How can a pair of helices grip a surface where acids, bases and exposed backbone crowd around a small nonpolar patch? That is the problem posed by this site on a rhodanese-like domain protein from Roseovarius. A binder has to cover the patch while giving the neighbouring polar groups partners to replace the water they lose.

The target sequence is: MRISKTIGTLLIPILMAGPATAEPLFDPVTGLRIAAYRAPVPEKVPGGETVGTSEVVALAKKGALLVDVRAAPGHRIDDDGRWIVAERHETLADAVWLPETGHGRLSPAMAAYLRRSLARCTGGNTDHPIVIFCRNDCWMSWNAVQHAAGMGYTRIYWYPGGVDEWQDMAHPTTEARPLAVSASTCS

The starting design, a 90-residue minibinder, is: SLAALEEKLKKMEKRTEENRKYLTEVVQKMLEELQAQIDAAKAAGKGAPALLKQLQQKYAKTVTSYPKNMREINAVLAEVQEEVREARAQ

Backbone model:
């Protein structure tokens, strides 16, 4: 009596996905951007003044703090407070890079990092001029202006053209280096 | 003391190995995801050639960044190794 080997049909369960719900673009309580961070940005930002490249040049010459808030996907923060990043980029000369501080929802640790970093870089002077940027079409800088305004800073300038516009106009750049979470100074 | 510096070295060796492993694993995952997106863009035919170029540029940047980031991780340990070497020479 021959036993026939039946080839088992693998039944892959069809997972019926529920109706796709659009992820909210903005936090309904704070109005901060929480999704699609590279979509086109508006012309204005709450708590800051929109500036172009020529104004950034003038502000930098007057000693404004230049803050790059470009994300660091694939990052780790080690036990010494150092950033381990997967990708490198160029930024404005003399800028400080504060990764991950432009999310619409900041963890307590990232909120503290932004607060401490701005305080150390301004000498605690909330009237110190601050230029905040990332890339063109980068909502993280739009959020970061509002975070800084919520911390009491009064002279905040939003540079929506970012590093892309800066490079298009042939202004000097340097390799961005993240300010350590543990840093005791602005460098 | 030399004993305190040698304990610092042992801790830094462990931390450096953890950071190397993490960077390698995250870069491998990023490259796998980018390769899948590149393959999908190619399989769609003439699709959006600007998207394919952007994905390929991101892939190349991730590859070229890896050895530079690895050197920076290693440099932190090298500073502690030199400190211990100098202390042992006294």
């Amino acid at each position: 009596m021959r036993i026939s080997k039946t080839i088992g049909t693998l039944l892959i369960p069809i997972l019926m996905a529920g109706p796709a719900t659009a992820e909210p673009l903005f936090d309904p309580v704070t109005g901060l951007r929480i999704a699609a961070y590279r979509a086109p940005v508006p012309e204005k930002v709450p708590g800051g003044e929109t500036v172009g490249t020529s104004e950034v040049v003038a502000l930098a010459k007057k000693g404004a703090l230049l803050v790059d808030v470009r994300a660091a996907p694939g990052h780790r923060i080690d036990d010494d407070g150092r950033w381990i990043v997967a990708e490198r980029h160029e930024t404005l000369a003399d800028a400080v890079w504060l990764p991950e501080t432009g999310h619409g929802r900041l963890s307590p640790a990232m909120a503290a990092y932004l607060r401490r970093s701005l305080a150390r870089c301004t000498g605690g002077n909330t009237d110190h001029p601050i230029v905040i940027f990332c890339r063109n079409d980068c909502w993280m800088s739009w959020n970061a202006v509002q975070h800084a305004a919520g911390m009491g800073y009064t002279r905040i300038y939003w540079y929506p053209g970012g590093v892309d516009e800066w490079q298009d106009m042939a202004h000097p750049t340097t390799e961005a280096r993240p300010l350590a979470v543990s840093a005791s100074t602005c460098s | 003391s030399l004993a305190a510096l040698e304990e610092k070295l042992k801790k830094m060796e462990k931390r450096t190995e953890e950071n190397r492993k993490y960077l390698t694993e995250v870069v491998q995952k990023m490259l796998e995801e980018l390769q899948a997106q590149i393959d999908a863009a190619k399989a769609a035919g003439k699709g959006a050639p600007a998207l394919l170029k952007q994905l390929q540029q991101k892939y190349a940047k991730t590859v070229t960044s890896y050895p530079k980031n690895m050197r920076e991780i290693n440099a932190v340990l090298a500073e502690v190794q030199e400190e211990v070497r100098e202390a042992r020479a006294q």

All structures and binding effects described here are computed predictions, not measurements.

The binder's first helix lays R15, N19 and Y22 along the target's G74 to D80 stretch. Its second helix brings S65, N69 and E72 to the region around target R88. Both helices touch target I84. Each step makes one or more swaps in the current lead, initially the starting design.

Where does N19E land relative to the starting design? Below it, in the prediction. On the first helix, N19 hydrogen bonds to target R76 and D78 and rests against target I84. An amide both donates and accepts hydrogen bonds, so it can serve a base and an acid together. Glutamate is longer and would probably be repelled by D78, though the variant has no reliable bound structure to confirm this.

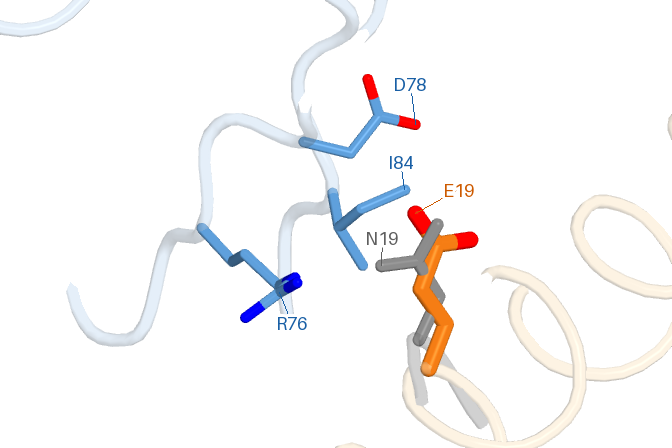
N19E is laid onto the earlier pose beside target R76, D78 and I84, with the old side chain gray, the new one orange and target residues blue. Throughout, dashed lines are the polar contacts of just the one model drawn; some don't hold up in repeat predictions, and the text doesn't count them.

True or false: S65M would boost the binder's affinity for the target. False; predicted affinity goes down. The small S65 on the second helix lies against target R88. The methionine variant cannot be placed with confidence, but a long nonpolar chain plausibly fits poorly beside this charged loop.

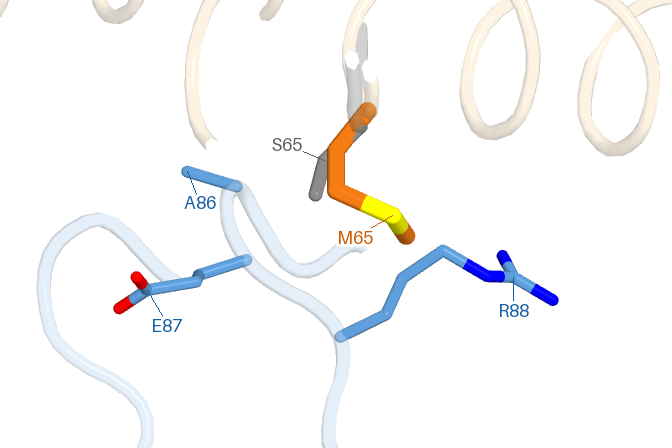
S65M is overlaid on the earlier pose near target A86, E87 and R88.

Do N19Q, L23V and N69E together leave binding intact? No, they impair predicted binding. The swaps lengthen the amide that meets target R76 and D78, shorten the leucine touching target I84, and replace an asparagine that hydrogen bonds to target R88 and the backbone of V85 and A86. Any of these could be costly, and with the new arrangement uncertain, none can be singled out.

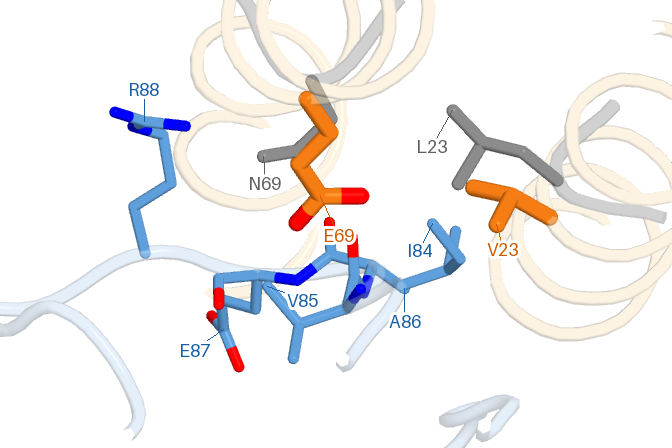
N69E and L23V are laid onto the earlier pose along target I84 to R88.

Is M30W tolerated without loss of affinity? No, computed affinity falls. M30, on the first helix, leans on target A86. Methionine can bend to follow a surface, whereas tryptophan's broad, rigid ring may find no room. Where that ring would settle is unclear, and the starting design remains the current lead.

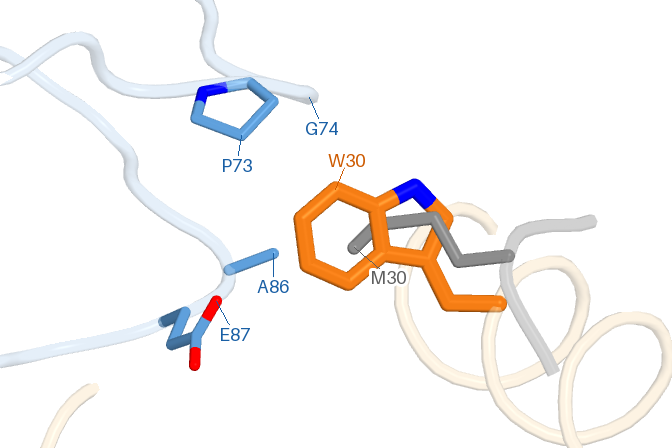
M30W is shown with target P73, G74, A86 and E87.

If Y22F were made, would binding suffer? No, predicted binding would actually improve, by a large margin. Y22, on the first helix, lies against target H75 and R76 and hydrogen bonds to the H75 backbone. F22 gives up that bond but keeps both neighbours and adds target G74 and I84. Meanwhile, binder L23 eases off target I84, and binder N69 loses its packing against target V85. Shedding the hydroxyl seems to let the ring settle onto the nonpolar patch, outweighing those losses. This variant becomes the current lead.

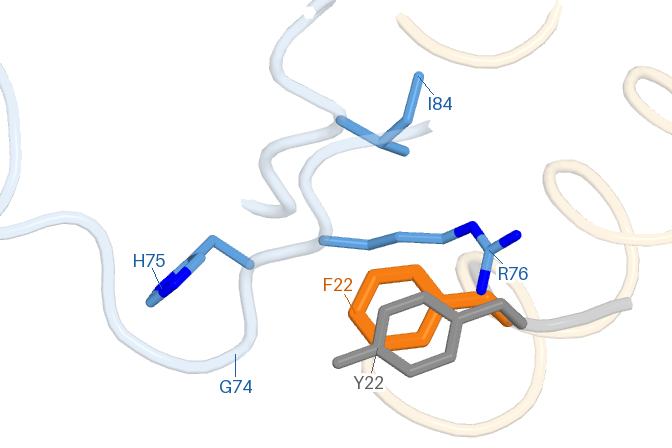
Y22F is shown among target G74, H75, R76 and I84.

Where does L23F land relative to the current lead? Far below it in predicted binding. Binder L23 now only grazes target I84, V85 and A86, which might suggest space to fill. Yet the phenylalanine variant finds no dependable binding position. Perhaps the added ring crowds the target or disturbs binder F22 next door.

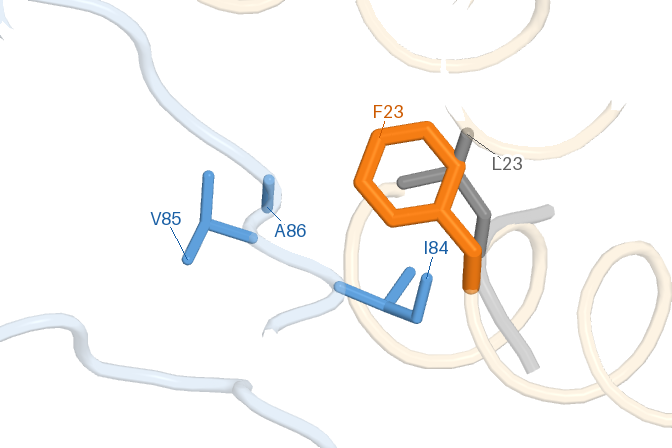
L23F is overlaid on the earlier pose beside target I84, V85 and A86.

True or false: R15V would raise affinity. False; modelled affinity drops sharply. R15 reaches from the first helix across target D78, D79 and D80, forming salt bridges with D79 and D80. Valine has neither the reach nor the positive charge to suit this acidic cluster, which likely explains the loss, although its own contacts are unresolved.

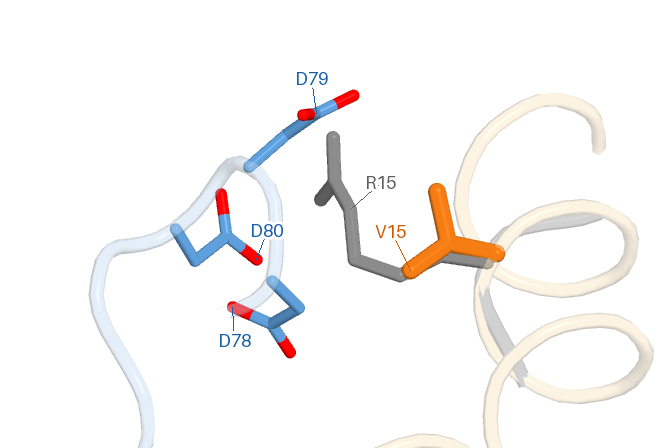
R15V is laid onto the earlier pose near target D78, D79 and D80.

Does R15A leave binding intact? No, it severely impairs predicted binding, and no trustworthy complex emerges. Alanine suits a helix much better than valine does, so poor helix formation is an unlikely common cause. Both swaps remove the arginine that pairs with target D79 and D80, which points to that interaction as the important loss.

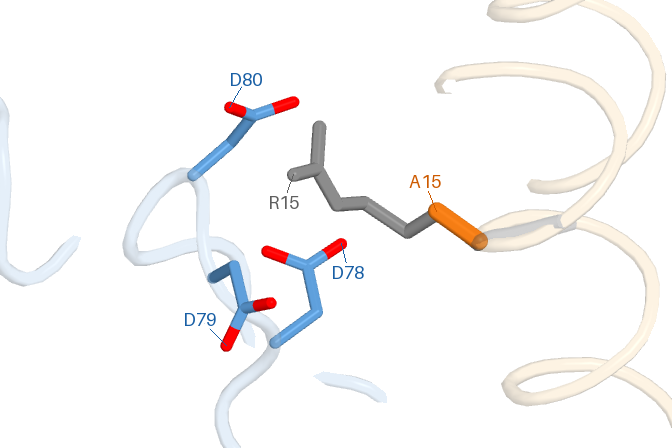
R15A is superimposed on the earlier pose with target D78, D79 and D80.

Is S65D tolerated without loss of affinity? Yes, and predicted affinity even improves. D65 keeps serine's contact with target R88 and adds a hydrogen bond to that residue's backbone. A short carboxylate is a good acceptor for a backbone NH, and its charge should suit the nearby arginine. Methionine offers neither feature, consistent with its poorer showing. D65 joins F22 in the current lead.

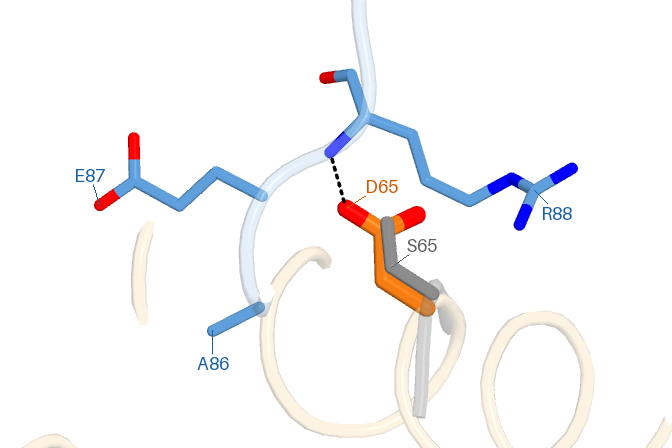
S65D is shown beside target A86, E87 and R88.

If E18H, L23A and E72M were made together, would binding suffer? Yes, it is predicted to suffer greatly. In the current lead, E18 forms a salt bridge with target R76, L23 touches target A86, and E72 pairs with target R88 and R177. The variant's placement is uncertain. Stripping away acidic partners for the target's arginines is a plausible cause, but this step cannot separate that from trimming the leucine.

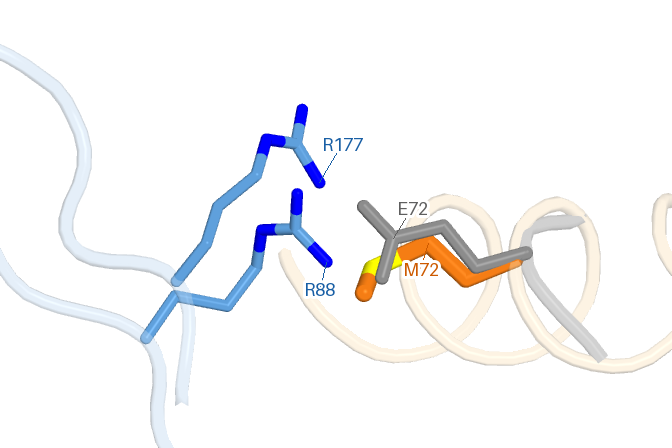
E72M is laid onto the earlier pose near target R88 and R177.

Where does the combination of F22Y, D65G and N69Q land? Far below the current lead in computed binding, with no well-defined complex. It restores the less favored tyrosine, removes the aspartate that bonds to the target R88 backbone, and lengthens the amide facing target V85 and A86. Glycine may also loosen the second helix. The share of each swap is unknown.

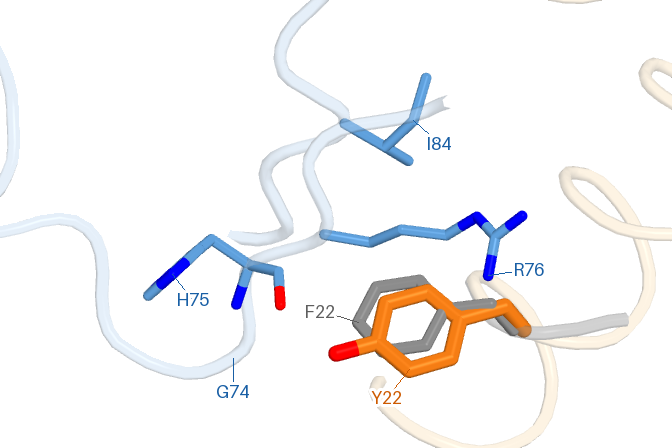
F22Y is overlaid on the earlier pose among target G74, H75, R76 and I84.

True or false: R15H would strengthen binding. False; expected affinity goes down. H15 still touches target D79 and hydrogen bonds to target D80, but arginine's salt bridges are gone, and binder E18 now sits near the like charge of D79. Histidine is polar but mostly neutral, which may explain why it costs less than valine or alanine yet cannot replace arginine.

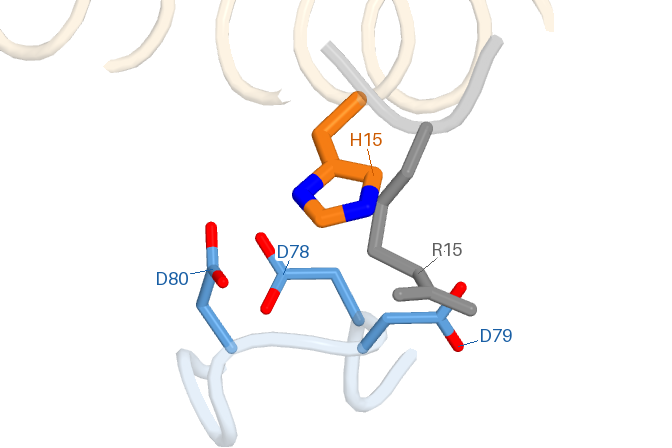
R15H is shown with target D78, D79 and D80.

Does N69Q alone leave binding intact? No, it greatly weakens predicted binding. From the second helix, N69 hydrogen bonds to the backbone of target V85 and A86, and also to target R88. Q69 rests against V85 and R88 but makes none of those bonds. Backbone groups have little freedom to move, so an extra methylene probably carries the same amide past its partners.

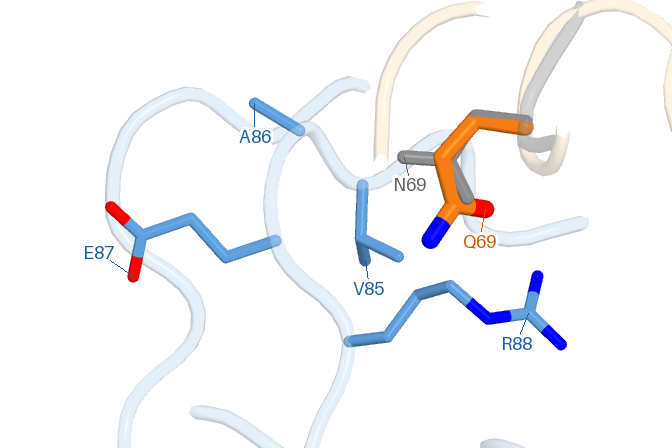
N69Q is shown along target V85, A86, E87 and R88.

Is F22A tolerated without loss of affinity? No, the predicted loss is large. A methyl group cannot span target G74, H75, R76 and I84 as the ring does, and the variant has no convincing docked position. Taken with the tyrosine comparison, this suggests that the position needs a broad nonpolar surface without a polar tip.

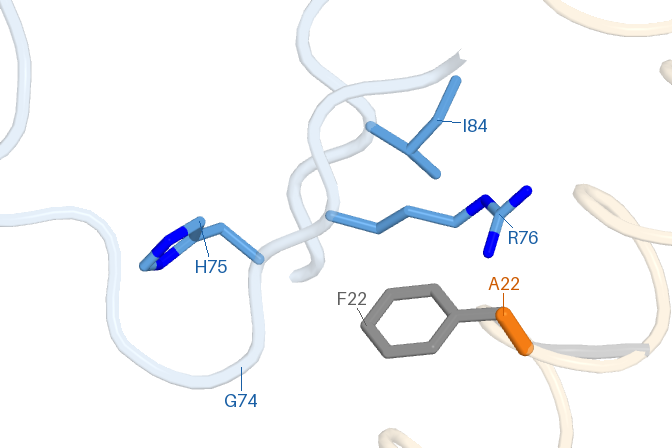
F22A is laid onto the earlier pose with target G74, H75, R76 and I84.

If E7A, M12T and K14R were made together, would binding suffer? No, modelled binding would improve. All lie early in the first helix. Binder positions 7 and 14 make no lasting target contact before or after, and M12 only brushes target D80 and R82, a touch that T12 lacks. Binder R15 even loses its packing on target D79 and its salt bridge to target D80, while binder V76 parts from target R82. These contacts do not explain the gain, and no single swap can claim it. All three pass into the current lead.

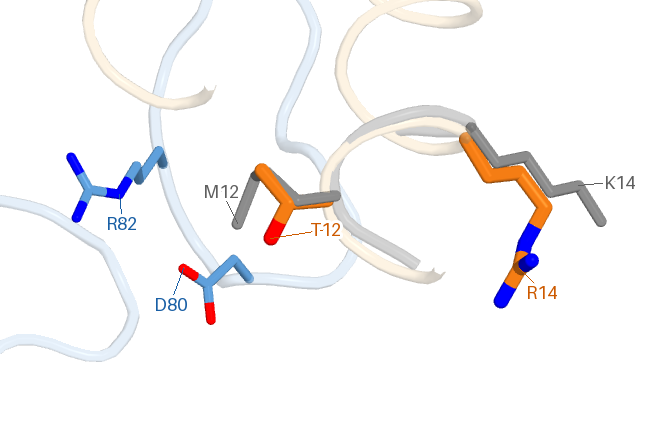
M12T and K14R are shown with target D80 and R82.

Where does K10A land relative to the current lead? About on par in predicted binding. Neither lysine nor alanine at this first-helix position steadily engages the target, so there is presumably little to gain or lose. The current lead keeps K10.

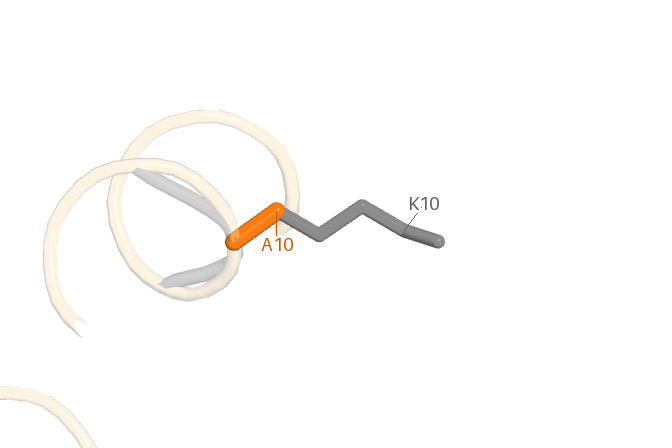
K10A is shown with the old binder laid onto the new pose and no target residue close enough to draw.

The best design overall carries Y22F, S65D, E7A, M12T and K14R. It is predicted to bind far better than the start, and its interface is modelled with confidence.

Its sequence is: SLAALEAKLKKTERRTEENRKFLTEVVQKMLEELQAQIDAAKAAGKGAPALLKQLQQKYAKTVTDYPKNMREINAVLAEVQEEVREARAQ

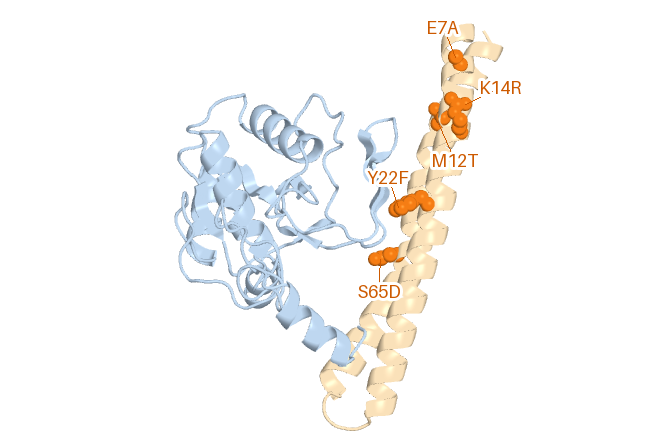
The whole final complex is shown with the target pale blue, the binder pale orange and the side chains that differ from the start as orange spheres.

Against this target, the predictions favor a nonpolar centre surrounded by closely fitted polar groups. Binder position 22 does best with phenylalanine, covering target G74, H75, R76 and I84. Short polar side chains suit the hydrogen-bonding positions: N69 for the backbone of target V85 and A86, D65 for the backbone of target R88, and N19 between target R76 and D78. Arginine is preferred at binder position 15, facing the target's aspartates. Binder E18 and E72 complement the target's arginines and appear worth keeping, though they are tested only within a combined step.

The predictions disfavor adding a hydroxyl or removing the ring at binder position 22, lengthening the amide at 69, placing an acid at 19, and giving up the positive charge at 15. They also discourage extra nonpolar bulk in the form of phenylalanine at 23, tryptophan at 30 or methionine at 65.